# Editing a nanobody against GroES

The target is the co-chaperonin GroES from Bacillus sp.

Target sequence: MLKPLGDRIVIEVVETEEKTASGIVLPDTAKEKPQEGRVVAVGAGRVLDNGQRIGRKSKVGDRVIFSKYAGTEVKYDGKEYLILRESDILAVIR

Starting nanobody, numbered sequentially along the chain: QVQLVESGGGLVQVGGSLRLSCVVSGSSIFGHSMGWYRQAPGKRREMVADILTLGTATYAGSVKGRFTISRDNAKKTSYLQMNNVKPEDTGVYYCRLDAGTSYWGQGTQVTVSS

Predicted complex (target, then binder):
Amino acid sequence: MLKPLGDRIVIEVVETEEKTASGIVLPDTAKEKPQEGRVVAVGAGRVLDNGQRIGRKSKVGDRVIFSKYAGTEVKYDGKEYLILRESDILAVIR
Amino acid sequence: QVQLVESGGGLVQVGGSLRLSCVVSGSSIFGHSMGWYRQAPGKRREMVADILTLGTATYAGSVKGRFTISRDNAKKTSYLQMNNVKPEDTGVYYCRLDAGTSYWGQGTQVTVSS
């Protein structure tokens, strides 16, 4: 099981080939669409220089829209995941 | 039924280039890694390159810097661009799809001549 550190988030990327089933309006500025994923793990949050921990805005099970090319793809136990920083997330679908 | 069909093999001179293609039918490739393997006569099949859904690639050391794997998820296609080929690159090149089980193509012959 992948356990992300700090402000990192592990997601599974979802295929979005059908039209806007989620109702999200995609930006026109990219020739390639932003990508959608489902959060499968979240880190404990970023620790500030004074030792305090910033809480998380996203949680396991959230659907998120994120920047194309953001994050690091990994294959673990036969499955593909994407590790993002929370700042790579453009929107959360709740 | 899932099928993988390789194409683009043939005869190529040392130092030359060749582009292989693998088209998948009967399944989406999104969420599944794809790879290229090769086998020379009398040798074991070896990994050449692997690529994840969003484009993260890994290569065997013997081809790194010379070969480039890519994919087009909408076209269900993987490509292997072979540059600066060497005699040891000769073999049958197989496409692989990892979709819970491994699916393999029939292979395409690449022959590097001096």

All structures and effects on binding described here were computed, not measured.

## Round 1: Ser28Ile + Leu52Lys

The binder's Ser28, in CDR1, only grazed target Glu15, while Leu52, in CDR2, lay against target Glu73, Val74, Lys75 and Glu80. The variant was predicted to bind far more weakly, and the starting design remained the incumbent. No reliable pose emerged. Despite the nearby glutamates, a lysine may have been unwelcome beside target Lys75, though Ile28 could also have been responsible.

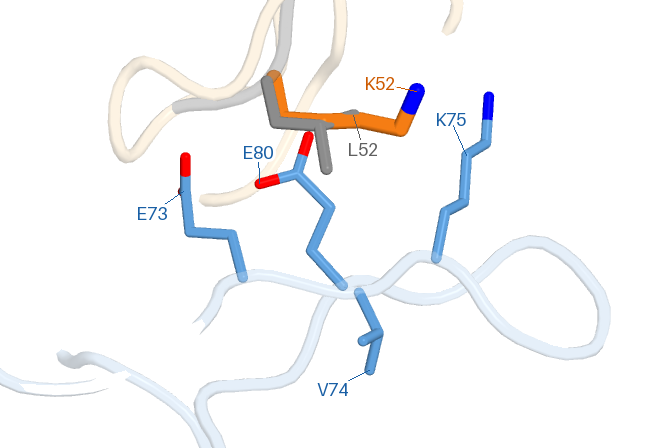
Leu52Lys overlaid on the earlier pose near Glu73, Val74, Lys75 and Glu80, with the old side chain gray, the new one orange and target residues blue. Here and below, any dashes link polar atoms that lie close in one sampled model; the text counts only contacts that most of the models share.

## Round 2: Phe30Val + Ser33Thr

In CDR1, Phe30 rested on target Val13, Val14 and Glu15. Ser33 hydrogen-bonded to target Lys75 and, through a backbone bond, to Glu80. The pair was predicted to be beneficial, and this design became the incumbent.

Val30 covered the same patch, and Thr33 kept the serine's bonds while adding another to Glu80. The binder's Thr53 also gained contact with target Val13, and Leu54 with target Phe66. Compact, beta-branched side chains may have let both loops settle closer, although neither edit was tested alone.

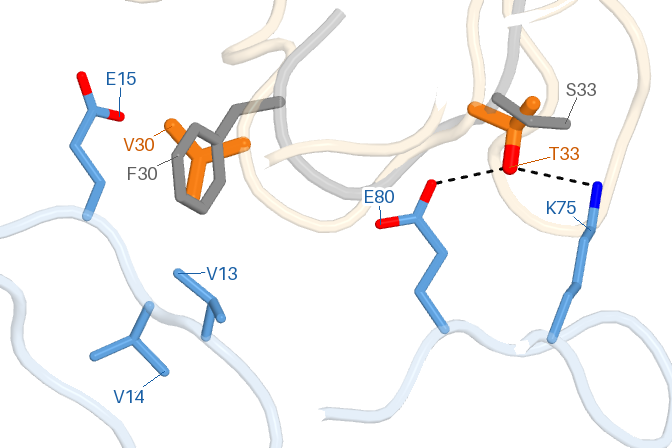
Phe30Val + Ser33Thr with target Val13, Val14, Glu15, Lys75 and Glu80.

## Round 3: Ser28Thr + Gly55Arg

Ser28 now hydrogen-bonded to target Glu15, and Gly55, in CDR2, made only a backbone bond to target Glu73. The result was a better predicted binder, so both edits were carried into the new incumbent.

Thr28 and Arg55 preserved those bonds. The arginine also lay against target Tyr69 and hydrogen-bonded to the backbone of Gly71. Its long chain and polar tip suit such a loop, and the added contacts make it the likelier source of the gain.

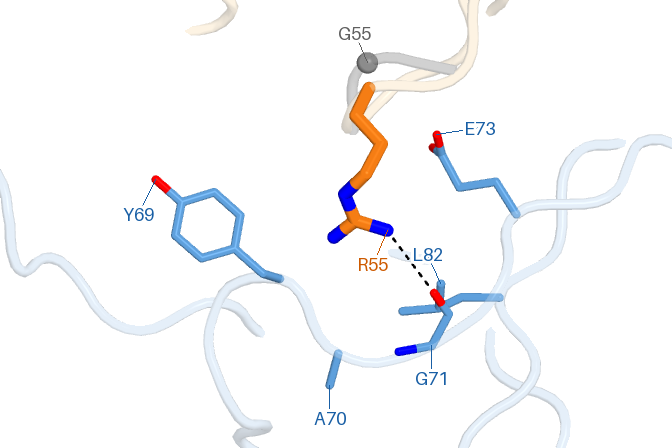
Gly55Arg with target Tyr69, Ala70, Gly71, Glu73 and Leu82.

## Round 4: Thr53His + Thr56Lys

Both threonines, in CDR2, made backbone bonds to target Glu73. Thr53 also touched target Val13 and bonded to Glu80, while Thr56 leaned on Glu73 and formed a further hydrogen bond with it. Replacing them was predicted to be strongly deleterious, and the incumbent stood. The variant could not be placed with confidence. Larger side chains probably disrupted a close polar fit, even though lysine complements glutamate in charge.

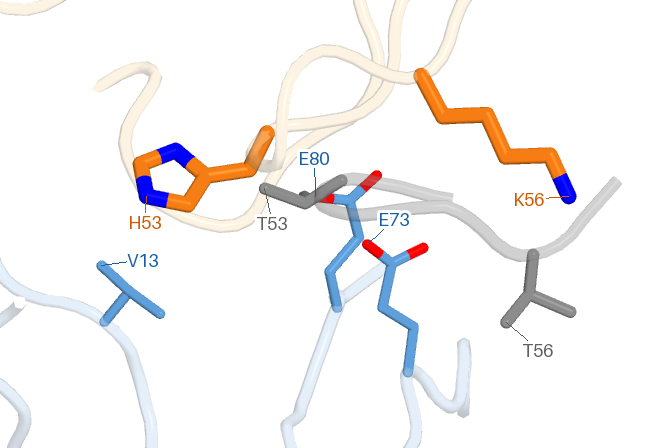
Thr53His + Thr56Lys with target Val13, Glu73 and Glu80.

## Round 5: Leu52Phe + Arg55Gly

In the incumbent, Leu52 contacted target Glu73 and Glu80, and Arg55 reached target Tyr69, Gly71 and Glu73. This variant was expected to be a weaker binder and was dropped. Phe52 spread onto target Val74 and Lys75, but Gly55 retained only the backbone bond to Glu73. The ring's extra contact apparently did not make up for the missing arginine, and may have carried its own cost.

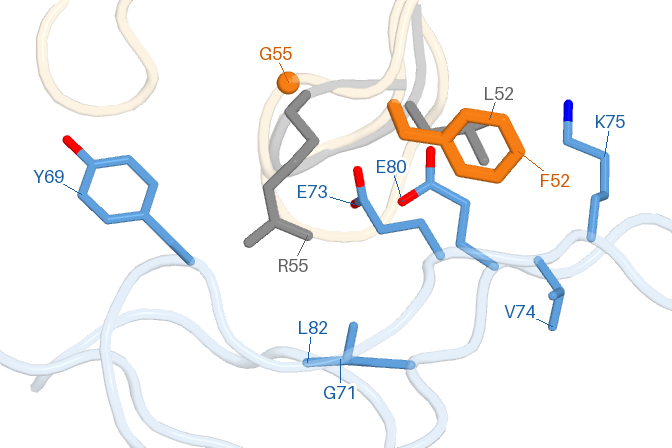
Leu52Phe + Arg55Gly with target Tyr69, Gly71, Glu73, Val74, Lys75, Glu80 and Leu82.

## Round 6: Val30Leu + Leu54Met

Val30 sat on target Val13, Val14 and Glu15. Leu54, in CDR2, nestled against target Val13, Phe66, Glu73 and Leu82, with a backbone bond to Glu73. A poorer predicted binder resulted, leaving the incumbent in place.

Leu30 kept the same partners. Met54 lost Phe66 and Leu82 and touched target Gln35 and Lys68 instead. Trading hydrophobic neighbors for polar ones plausibly explains the decline, though Leu30 may have contributed.

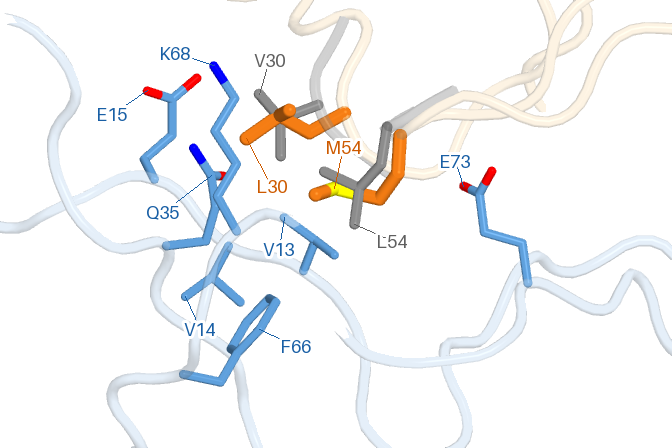
Val30Leu + Leu54Met with target Val13, Val14, Glu15, Gln35, Phe66, Lys68 and Glu73.

## Round 7: Val30Asn + Thr33Met

Val30 covered the target stretch from Val13 to Glu15, and Thr33 bonded to target Lys75 and Glu80. The edits were predicted to be highly deleterious and were not kept. With no dependable pose, the cause is uncertain, but asparagine put a polar group beside valines and methionine removed a hydroxyl from between charged residues.

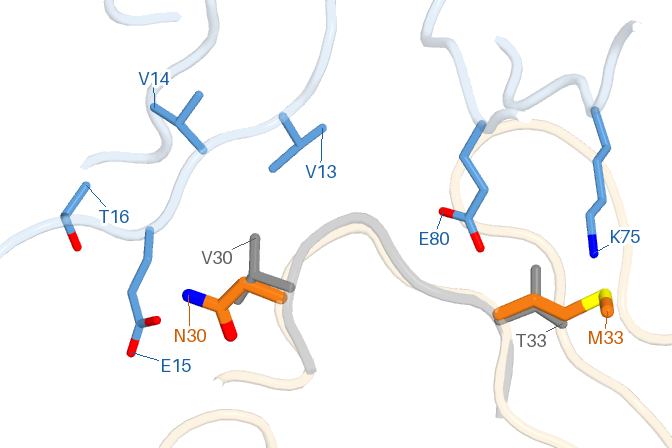
Val30Asn + Thr33Met overlaid on the earlier pose, with target Val13, Val14, Glu15, Thr16, Lys75 and Glu80.

## Round 8: Val30Pro + Thr33Lys

The same binder positions were edited, Val30 on the target's Val13 patch and Thr33 between target Lys75 and Glu80. Predicted binding was much weaker, so the incumbent stayed. No convincing complex was found. Proline may have distorted CDR1, or Lys33 may have been repelled by target Lys75.

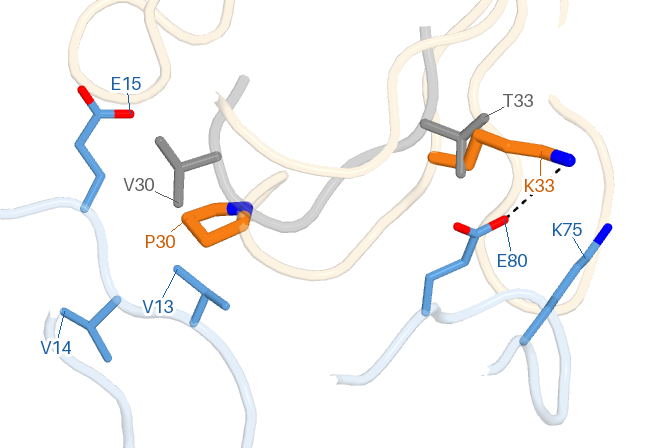
Val30Pro + Thr33Lys with target Val13, Val14, Glu15, Lys75 and Glu80.

## Round 9: Thr28Tyr + Leu54Ser

Thr28 bonded to target Glu15, and Leu54 occupied the hydrophobic patch of target Val13, Phe66 and Leu82. The variant, a far poorer predicted binder, was discarded. Its placement was unresolved. Serine is probably too small and polar to cover that patch, and the bulk of Tyr28 may have added to the loss.

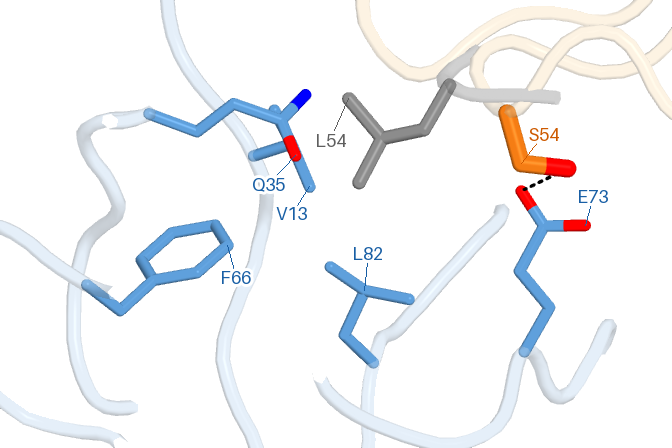
Leu54Ser with target Val13, Gln35, Phe66, Glu73 and Leu82.

## Round 10: Thr33His + Thr56Asn

Thr33 engaged target Lys75 and Glu80, while Thr56 engaged target Glu73. This design was expected to be a much weaker binder than the incumbent and was set aside. It yielded no trustworthy pose. Both replacements can form hydrogen bonds, which suggests that polarity alone was insufficient at one or both sites.

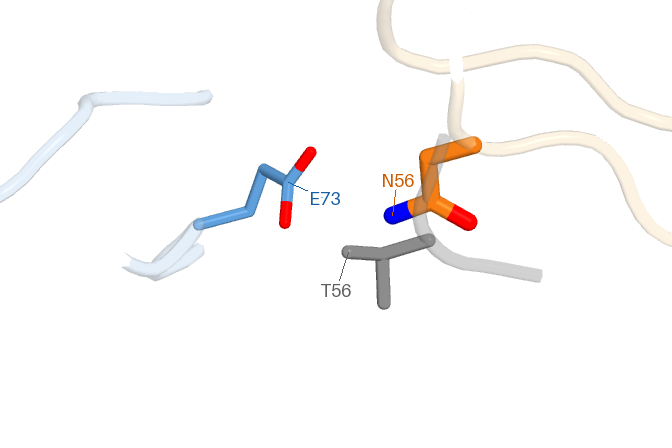
Thr56Asn with target Glu73.

## Round 11: Thr53His + Arg55Phe

Thr53 contacted target Val13, Glu73 and Glu80, and Arg55 lay along target Tyr69 while bonding to Gly71 and Glu73. The combination was predicted to be severely deleterious, and the incumbent held. As in round 4, a design containing His53 had no credible pose, hinting at limited room there. Phenylalanine also lacks the polar tip needed to bond to Gly71.

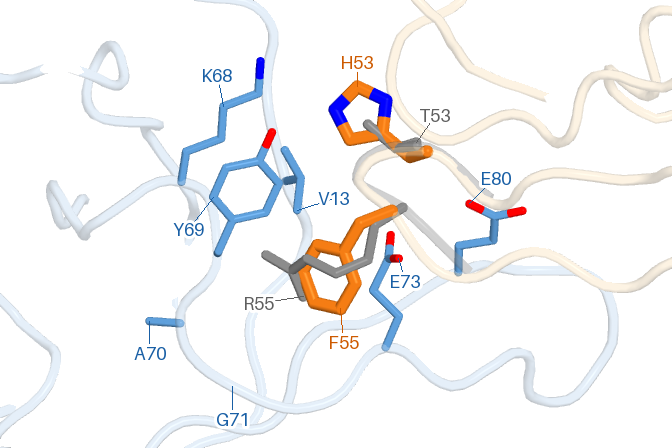
Thr53His + Arg55Phe with target Val13, Lys68, Tyr69, Ala70, Gly71, Glu73 and Glu80.

## Round 12: Thr33Gly + Leu54His

Thr33 linked target Lys75 and Glu80, and Leu54 pressed on target Val13, Phe66, Glu73 and Leu82. The variant was predicted to bind much more weakly and went no further. No binding mode was settled on. Glycine removed a hydroxyl and histidine brought a polar ring to a largely hydrophobic site, so either could have been the cause.

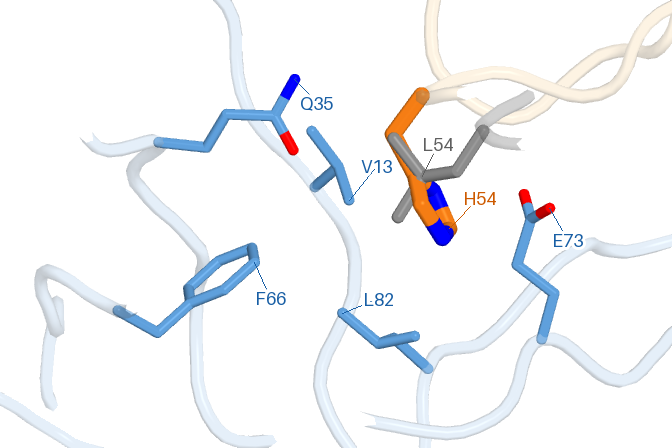
Leu54His with target Val13, Gln35, Phe66, Glu73 and Leu82.

## Round 13: Thr53Leu + Arg55Gly

Thr53 bonded to target Glu73 and Glu80 beside Val13, and Arg55 extended to target Tyr69 and Gly71. These edits gave a far poorer predicted binder, and neither was retained. The pose was again uncertain. Since earlier designs had docked with Gly55, suspicion falls mainly on Leu53, which is bulkier than threonine and has no hydroxyl for Glu80.

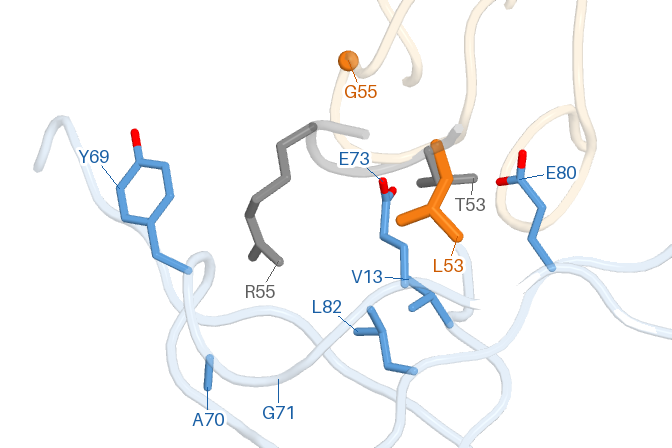
Thr53Leu + Arg55Gly with target Val13, Tyr69, Ala70, Gly71, Glu73, Glu80 and Leu82.

## Round 14: Leu54Tyr + Thr56Val

Leu54 touched target Val13, Phe66, Glu73 and Leu82, while Thr56 both rested on and bonded to Glu73. The predicted effect was strongly deleterious, and the incumbent was unchanged.

Tyr54 gave up Phe66 and Leu82 and met target Gln35, much as methionine had. Val56 kept the backbone bond and packing but lost the other hydrogen bond to Glu73. The binder's Val30 also lost target Val14, and Thr53 lost target Val13, suggesting that both loops sat less snugly.

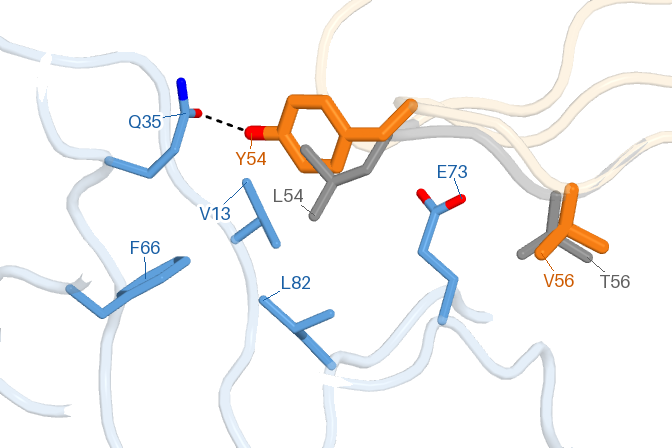
Leu54Tyr + Thr56Val with target Val13, Gln35, Phe66, Glu73 and Leu82.

## Round 15: Thr28Asn + Arg55Phe

Thr28 hydrogen-bonded to target Glu15, and Arg55 contacted target Tyr69, Gly71 and Glu73. A much weaker binder was expected from this pair, so the incumbent remained. Like the Phe55 variant in round 11, it could not be positioned reliably. Glycine had allowed a pose without bonding to Gly71, so the rigid ring may itself fit badly, although Asn28 cannot be excluded.

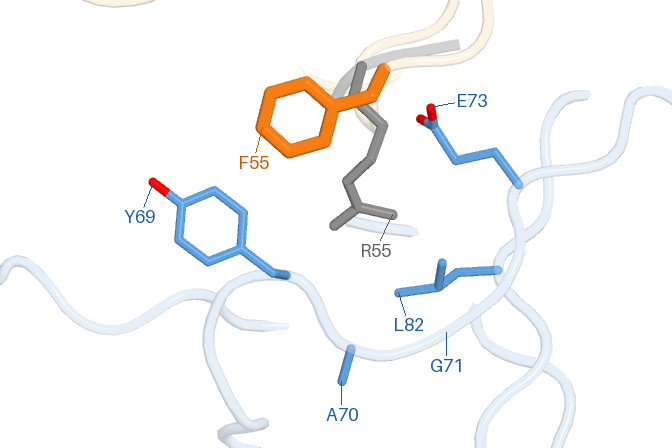
Arg55Phe overlaid on the earlier pose, with target Tyr69, Ala70, Gly71, Glu73 and Leu82.

## Round 16: Gly31Lys + Arg55Gly

Gly31, in CDR1, made only marginal contact with target Val13 and Glu80, while Arg55 held target Tyr69, Gly71 and Glu73. The variant was predicted to bind far more weakly and was not adopted.

Lys31 rested on Val13, and Gly55 kept only its backbone bond to Glu73. The drop exceeded that of round 5, which also removed the arginine, so Lys31 probably carried a cost. Its contacts do not show why.

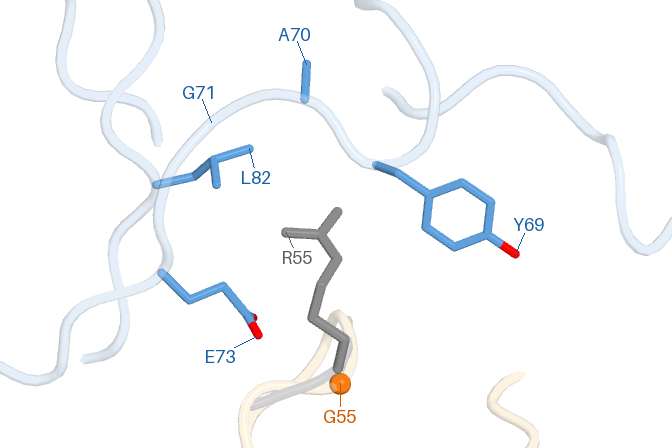
Arg55Gly with target Tyr69, Ala70, Gly71, Glu73 and Leu82.

## The best design and what the target favors

The best design came from round 3 and carried Ser28Thr + Phe30Val + Ser33Thr + Gly55Arg. It was predicted to bind far more tightly than the starting nanobody, with moderate confidence in the modelled interface.

Final sequence: QVQLVESGGGLVQVGGSLRLSCVVSGSTIVGHTMGWYRQAPGKRREMVADILTLRTATYAGSVKGRFTISRDNAKKTSYLQMNNVKPEDTGVYYCRLDAGTSYWGQGTQVTVSS

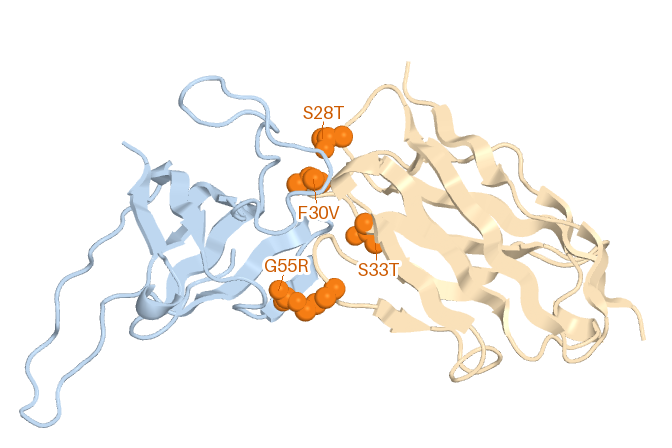
The final complex, with the target pale blue, the binder pale orange and side chains that differ from the start as orange spheres.

The predictions favored an interface centered on CDR2, where binder residues 53 to 56 all made backbone bonds to target Glu73. They preferred small hydroxyl side chains facing charged target residues: Thr28 at Glu15, Thr33 at Lys75 and Glu80, Thr53 at Glu80, and Thr56 at Glu73. The binder's Asp98, in CDR3, formed a salt bridge with target Lys75 but was never edited.

Elsewhere, the favored side chains were a compact Val30 on target Val13 and Val14, Leu52 against target Glu73 and Glu80, Leu54 on target Val13, Phe66 and Leu82, and a long, hydrogen-bonding Arg55 reaching target Tyr69 and Gly71.

The predictions argued against enlarging the threonines or removing their hydroxyls, placing polar or aromatic residues at 54, giving up Arg55, and adding lysine at 31, 33, 52 or 56 despite the target's glutamates. Because every edit was tested with a partner, these single-position preferences remain inferences.